The target was the biotin carboxyl carrier protein of acetyl-CoA carboxylase from Eubacteriales.

Target sequence: MEVDNILKIIDKVSDRKLSYFSYEEDGKKIVIKSKNKMSINKSDFNFENADKFFEEYSTESNTKDNIKDSTKDFSDEDINQVKSPIVGTFYSSATEGGEPFVKVGDTVTKGQVIGIIEAMKIMNDIESPYDGVIASVDVTNGQTVEYGQLLYEIK

Starting binder sequence: SAQKDFEKAVEFYLNVKKLFELVLEDPKNAEKFLIIGKKGYRLVVRGFLKMEKYAKEGDELAKIMAKVIAELLQRMQKQMDEAYQIKKKLNQ

Co-folded model of the target and the binder:
Amino acid sequence: MEVDNILKIIDKVSDRKLSYFSYEEDGKKIVIKSKNKMSINKSDFNFENADKFFEEYSTESNTKDNIKDSTKDFSDEDINQVKSPIVGTFYSSATEGGEPFVKVGDTVTKGQVIGIIEAMKIMNDIESPYDGVIASVDVTNGQTVEYGQLLYEIK
Amino acid sequence: SAQKDFEKAVEFYLNVKKLFELVLEDPKNAEKFLIIGKKGYRLVVRGFLKMEKYAKEGDELAKIMAKVIAELLQRMQKQMDEAYQIKKKLNQ
Repeated sequence: MEVDNILKIIDKVSDRKLSYFSYEEDGKKIVIKSKNKMSINKSDFNFENADKFFEEYSTESNTKDNIKDSTKDFSDEDINQVKSPIVGTFYSSATEGGEPFVKVGDTVTKGQVIGIIEAMKIMNDIESPYDGVIASVDVTNGQTVEYGQLLYEIK
Repeated sequence: SAQKDFEKAVEFYLNVKKLFELVLEDPKNAEKFLIIGKKGYRLVVRGFLKMEKYAKEGDELAKIMAKVIAELLQRMQKQMDEAYQIKKKLNQ
């Protein structure tokens, strides 16, 4: 079962507006559902309804599984945060239009350059203070960032 | 379960993708997308972290699911980067 095949299935679900698709190989099954959300895409899909949907799942008290502070139990022990040391403009690559320094899923090592913050015409390399896997990139290329603003999460 | 958490992550991704399509139809939506789409992005990140945990526990399918979600997150990052450039052009 290959990643690319599953990605193609996800693309087909999106492009064909399918509500359900399942794929099974060697007793392993993957299910992709978009029933109610695909039907909402008719005339009622908008930013406000999407915002309400995301908010429904984003709070600890609003989880279907009644997950209390359990996020600390599965993720927080190993999640390291990289925050901006200065106010400036964040860049994800060394050159405009170039490959990003890192992407979600990349393994990084301590001291590896993972971004740049430009402040007062000075380019400041942001090095990873941790070994690990990039779990999230919380800033956009060209975005202004503040002191202490979250840039990356590393697991 | 790994399958349930995977289904949710993919659903969040698909909804964010639909919001990005609204940005392409009307660039004035770029700022709304950067705020609301990021909420969906964070939910997909949670899905990635759950798959990584299941994979560490020995679930081989979760290992594949984590790689899939990482690719979805990279796509979402590109959507946010593009929306940010659109927003900047509108403000010039």

Every structure and binding outcome described here was computed, and none was measured.

## Mutant 1: p.Lys67Val

Lys67, in the binder's third helix, packed against target Val3. The short version for p.Lys67Val was likely no change in binding, so the starting design remained the current lead. Valine kept the contact, and binder Val10 gained one with target Ile32. Either side chain apparently supplied enough hydrocarbon for Val3.

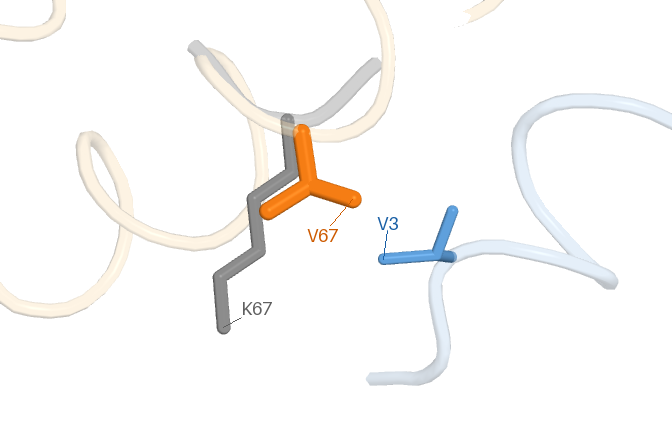
The p.Lys67Val mutation beside target Val3, with the old side chain gray, the new one orange and target residues blue. Here and below, any dashes link polar atoms that lie close in one sampled model; only those that persist from model to model count as bonds in the text.

## Mutant 2: p.Gly40Ala and p.Leu49Met

In the binder's second helix, Gly40 grazed target Phe54, while Leu49 lay against target Phe74, Ile79, Ala135 and Lys155. The pair was a predicted setback and was discarded. Ala40 reached Phe54, but binder Asn15 and Lys39 lost it, and Met49 retained only Ile79 and Ala135. Crowding at Phe54 or poorer packing by methionine could have been responsible.

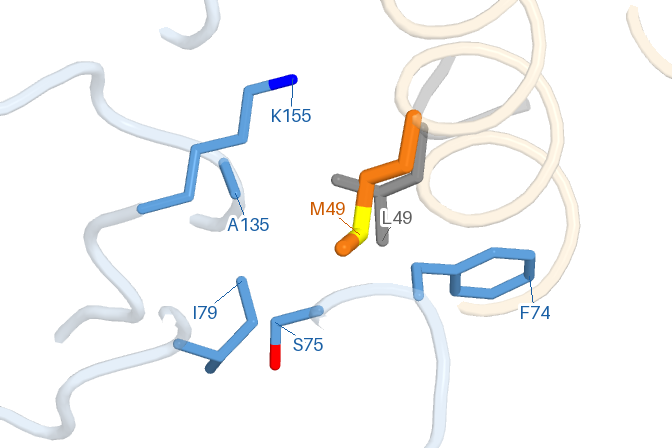
The p.Leu49Met mutation with target Phe74, Ile79, Ala135 and Lys155.

## Mutant 3: p.Glu71Val

Glu71, in the binder's third helix, rested on target Leu7. Introducing p.Glu71Val increased the predicted affinity, and this mutant became the current lead. Valine preserved the contact, and binder Val68 now reached Leu7 too. A nonpolar side chain probably suited this hydrophobic surface better than a carboxylate, which is costly to shield from water.

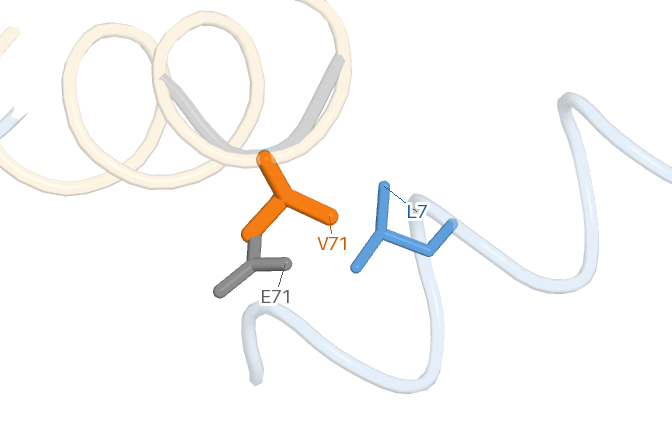
The p.Glu71Val mutation beside target Leu7.

## Mutant 4: p.Leu61Glu

Leu61, in the binder's third helix, touched target strand residues Lys28 and Ile30. In short, p.Leu61Glu likely left binding unchanged, and it was not kept. Glutamate lost Ile30 and stayed against Lys28 without forming a salt bridge. A hydrogen bond gained between binder Tyr84 and the target Gly142 backbone may have offset the loss.

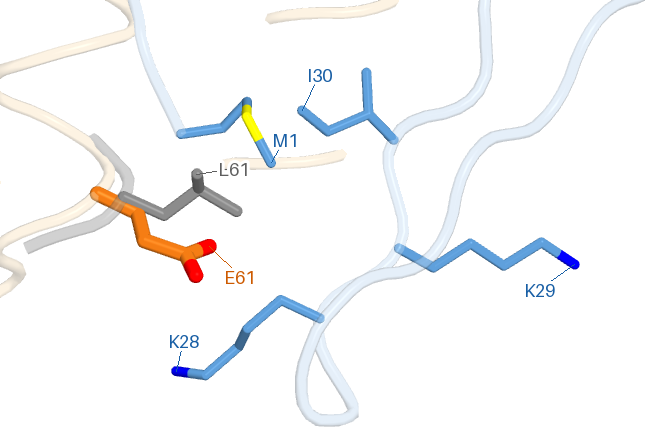
The p.Leu61Glu mutation with target Lys28 and Ile30.

## Mutant 5: p.Val10Tyr and p.Val68Ile

Val10, in the binder's first helix, contacted target Ile10, and Val68, in the third, contacted target Val3, Ile6 and Leu7. The modelled change was neutral, and the current lead stood. Tyr10 added target Ile32, while Ile68 exchanged Val3 for Ile10. Binder Glu7 lost its salt bridge to target Lys33, so the added bulk seemed to trade one interaction for another.

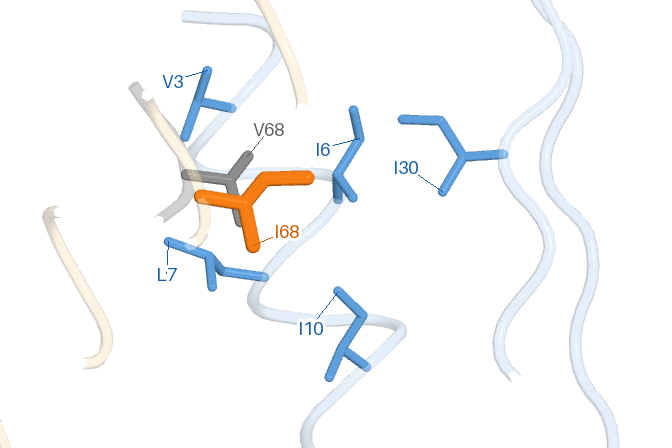
The p.Val68Ile mutation with target Val3, Ile6, Leu7 and Ile10.

## Mutant 6: p.Lys38Thr

Lys38, in the binder's second helix, hydrogen-bonded to the backbone of target Asp138. Introducing p.Lys38Thr decreased the computed affinity, and the mutation was dropped. Threonine made no lasting contact, and the salt bridge from binder Arg42 to target Glu153 also disappeared. Lysine's long reach and terminal amine probably suited this backbone site.

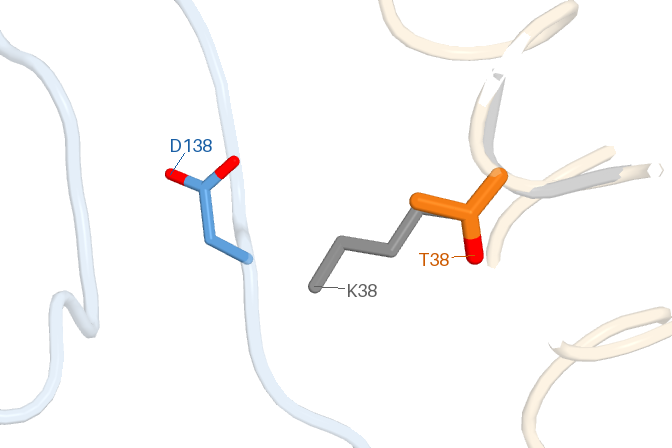
The p.Lys38Thr mutation near target Asp138.

## Mutant 7: p.Glu11Met and p.Arg75Phe

Glu11, in the binder's first helix, lay against target Asn36 and Phe53, and Arg75, in the third, formed a salt bridge with target Asp11. Binding was likely unchanged, and neither mutation was retained. Met11 kept only Phe53, Phe75 found no stable partner, and binder Val68 lost target Leu7. These losses had little apparent cost, suggesting that the salt bridge contributed little.

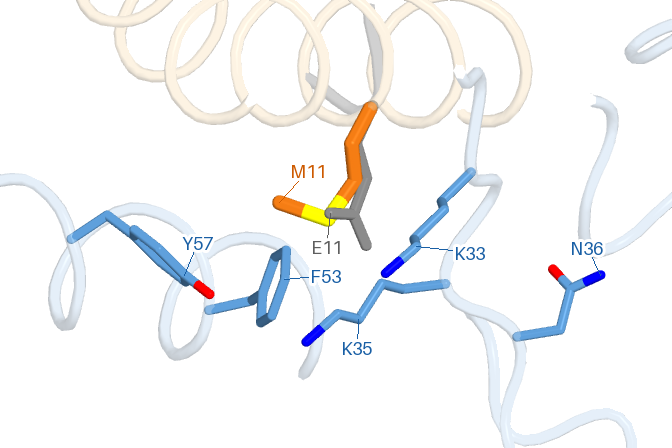
The p.Glu11Met mutation with target Asn36 and Phe53.

## Mutant 8: p.Lys8Tyr and p.Phe33Thr

Lys8, in the binder's first helix, touched target Tyr57, and Phe33, in the second, touched target Phe47. The pair amounted to a neutral change in predicted binding and was set aside. Tyr8 stayed on Tyr57, whereas Thr33 only brushed Phe47. New packing nearby, including binder Ile36 against target Ala50, may have compensated for the missing ring.

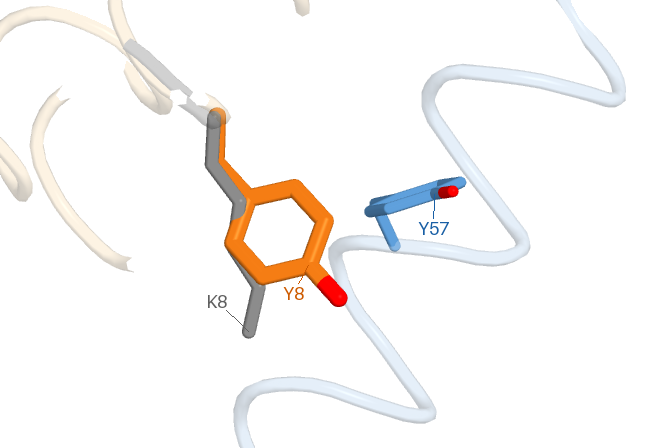
The p.Lys8Tyr mutation beside target Tyr57.

## Mutant 9: p.Gln77Met

Gln77, in the binder's third helix, packed against target Val137 and hydrogen-bonded to the target Val139 backbone. Introducing p.Gln77Met sharply decreased the predicted affinity, so it was rejected. Methionine touched Val137 and target Thr140 but lost the hydrogen bond. Although similar in size, it lacks glutamine's amide and probably left a backbone polar group unpaired.

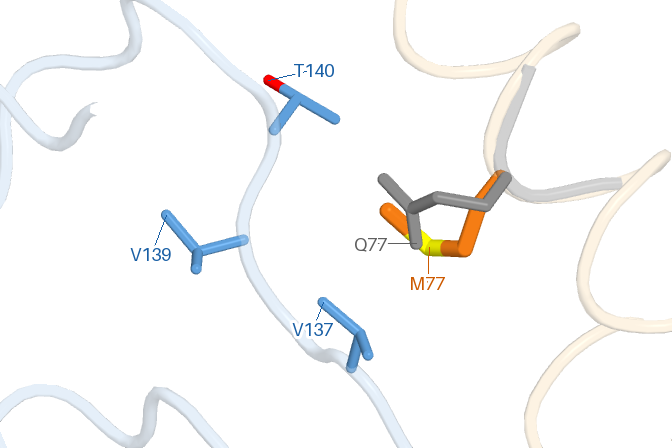
The p.Gln77Met mutation with target Val137, Val139 and Thr140.

## Mutant 10: p.Ile36Val

Ile36, in the binder's second helix, sat against target Phe47, Asp51 and Phe54. The short version for p.Ile36Val was likely no change, and isoleucine stayed. Valine maintained those contacts and added target Ala50, suggesting that either branched hydrophobic residue fitted this helical face.

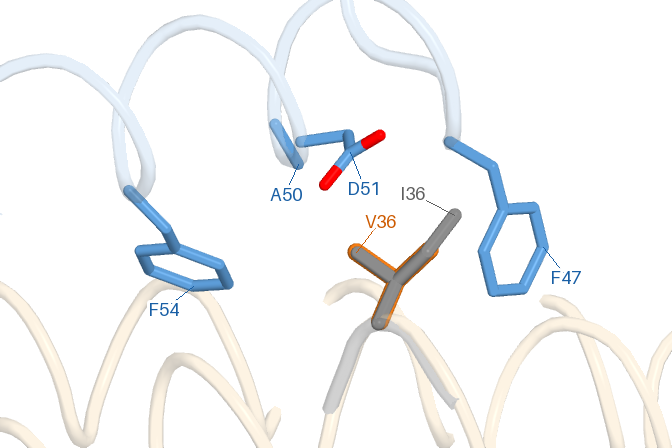
The p.Ile36Val mutation with target Phe47, Ala50, Asp51 and Phe54.

## Mutant 11: p.Gln3Val and p.Phe33Tyr

Gln3, in the binder's first helix, contacted target Ile30 and Val31 and hydrogen-bonded to the latter's backbone. Binder Phe33 rested on target Phe47. This combination was a computed setback and was not carried forward. Val3 lost the hydrogen bond and scarcely reached the strand, although binder Glu7 bonded to Val31 instead, giving up target Lys33. Tyr33 added target Phe45, but binder Lys18 lost Phe45 and binder Leu19 lost Phe47. Either disturbance could have explained the result.

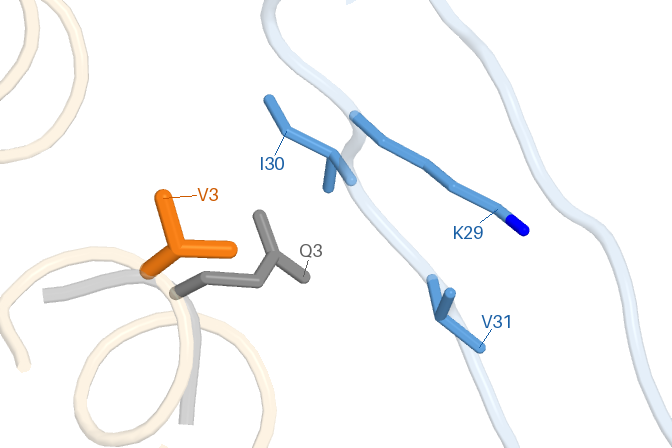
The p.Gln3Val mutation with target Lys29, Ile30 and Val31.

## Mutant 12: p.Asn15Leu and p.Lys56Glu

Asn15, in the binder's first helix, hydrogen-bonded to target Asn36 and touched target Phe54. Lys56, in the second, had no persistent partner. Introducing both mutations increased the modelled affinity, and the mutant became the current lead. Leu15 nestled among target Met38, Phe45, Ala50, Phe53 and Phe54, while Glu56 formed a salt bridge with target Lys155. Filling an aromatic pocket and complementing a positive charge were both plausible benefits, but they were not tested separately.

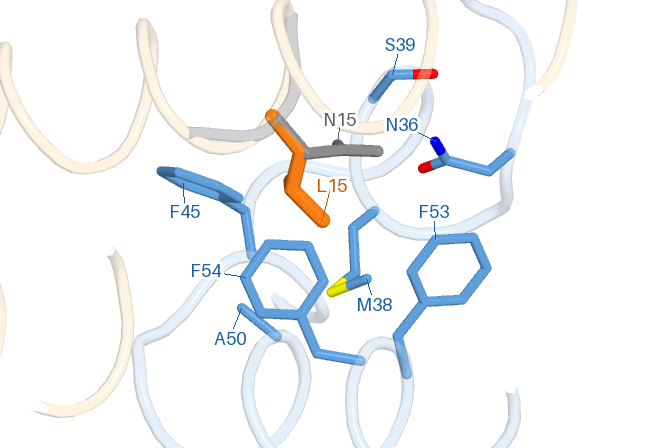
The p.Asn15Leu mutation with target Met38, Phe45, Ala50, Phe53 and Phe54.

## Mutant 13: p.Val45Ile and p.Phe48Val

In the binder's second helix, Val45 contacted target Ser136, and Phe48 covered target Val133 and Ala135. Binding was likely much worse, and the pair was discarded. The binder shifted position, leaving Ile45 without a steady contact and Val48 only skimming target Pro85 and Tyr147. Binder Lys38 and Tyr41 lost their hydrogen bonds to the target backbone. The original residues probably seated the helix on this strand, though their roles could not be separated.

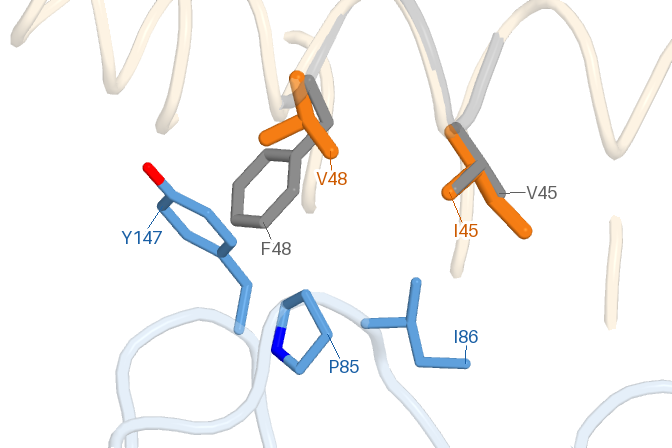
The p.Val45Ile and p.Phe48Val mutations near target Pro85, Ile86 and Tyr147, with the old binder laid onto the new pose.

## Mutant 14: p.Leu19Arg

Leu19, in the binder's first helix, packed among target Phe45, Phe47, Ala50 and Phe54. The p.Leu19Arg mutation was a large predicted setback and was rejected. Arginine hydrogen-bonded to the target Asn46 backbone but lost Phe54, as did binder Val16, and binder Leu15 lost target Met38. A long, charged side chain probably disrupted this hydrophobic cluster more than the new bond could repay.

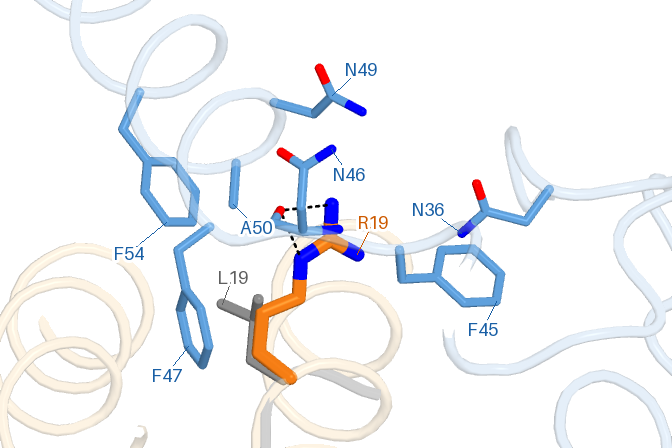
The p.Leu19Arg mutation with target Phe45, Asn46, Phe47, Ala50 and Phe54.

## Mutant 15: p.Ile64Leu and p.Arg75Lys

In the binder's third helix, Ile64 touched target Met1, and Arg75 paired with target Asp11. Introducing these mutations left the expected affinity about the same, and the current lead was retained. Leu64 added target Val3 and Ile6, while Lys75 made no stable contact. As in mutant 7, the salt bridge seemed dispensable, although the extra packing could have masked its loss.

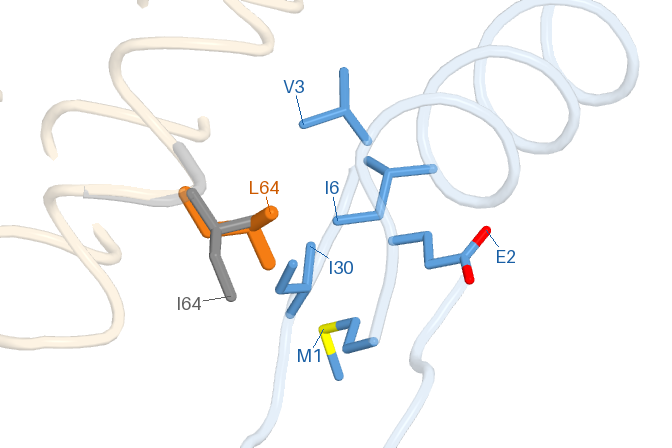
The p.Ile64Leu mutation with target Met1, Val3 and Ile6.

## Mutant 16: p.Lys17Gln and p.Glu52Leu

Lys17, in the binder's first helix, hydrogen-bonded to target Ser14, and Glu52, in the second, lay against target Lys155. The short version was likely better binding, and this mutant became the current lead. Gln17 had no lasting partner, Leu52 stayed on Lys155, and binder Phe48 gained target Val104, while binder Glu56 lost its salt bridge. Leucine may have suited the hydrocarbon portion of Lys155, but the contacts did not clearly explain the gain.

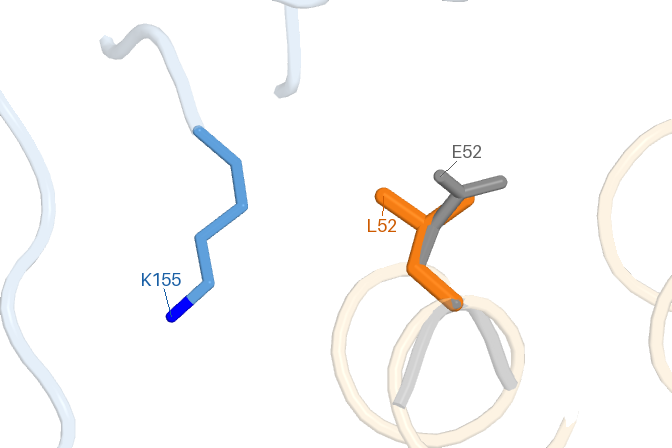
The p.Glu52Leu mutation beside target Lys155.

## Mutant 17: p.Lys38Arg and p.Ala70Ile

Binder Lys38 hydrogen-bonded to the target Asp138 backbone, and Ala70, in the binder's third helix, touched target Val104. The pair was a modelled setback and was dropped. Arg38 bonded to the target Val137 backbone instead. Ile70 added target Gly105, but binder Phe48 lost Val104 and binder Leu49 lost target Ala135. Both replacements of Lys38 had thus broken the Asp138 bond, though crowding by isoleucine could also have mattered here.

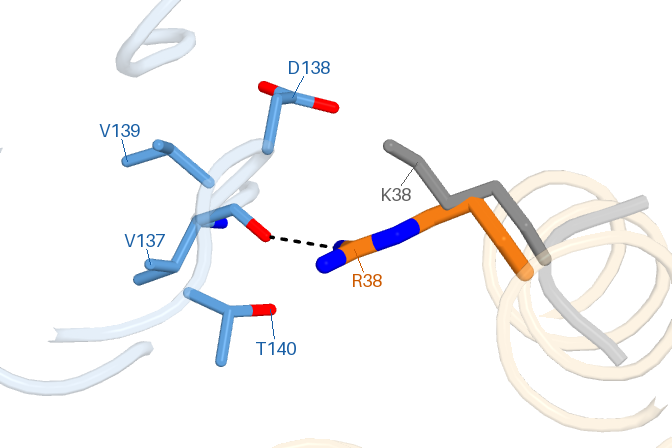
The p.Lys38Arg mutation with target Val137 and Asp138.

## The resulting design

The best design was mutant 16, which carried p.Asn15Leu, p.Lys17Gln, p.Glu52Leu, p.Lys56Glu and p.Glu71Val. It was predicted to bind far better than the starting design, with a confidently modelled interface.

Final binder sequence: SAQKDFEKAVEFYLLVQKLFELVLEDPKNAEKFLIIGKKGYRLVVRGFLKMLKYAEEGDELAKIMAKVIAVLLQRMQKQMDEAYQIKKKLNQ

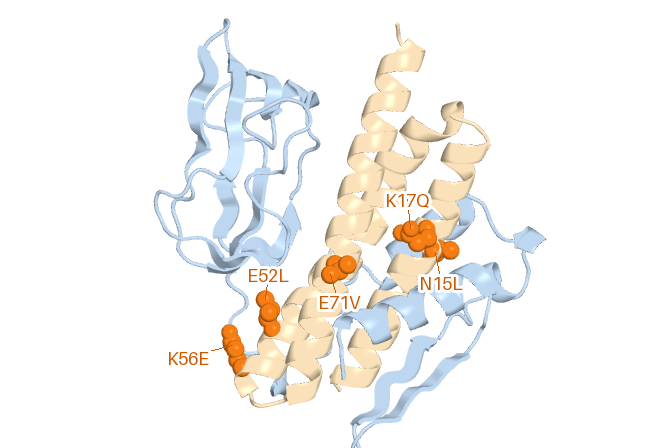
The whole final complex, with the target pale blue, the binder pale orange and the side chains that differ from the start as orange spheres.

## What the predictions favored

Against the target's hydrophobic surfaces, the predictions favored nonpolar side chains. Binder Leu15 and Leu19, supported by isoleucine or valine at position 36, occupied the aromatic cluster around target Phe45, Phe47 and Phe54. Valine was preferred to glutamate at binder position 71, against target Leu7.

Along the target segment from Val133 to Val139, they favored precise fit and backbone hydrogen bonds. These came from binder Gln77 and Lys38, alongside Val45, Phe48 and Leu49, whose importance was inferred only from paired mutations. Near target Lys155, the preferred designs had binder Leu52 and Glu56, also introduced within pairs. Binder positions 61, 67 and 75 appeared tolerant.

The changes to avoid, by these predictions, were arginine at binder position 19, removal of the Gln77 amide, replacement of Lys38, and reshaping positions 45 and 48 together. Extra hydrophobic contact was not favored when it came at the cost of a backbone hydrogen bond or neighboring packing.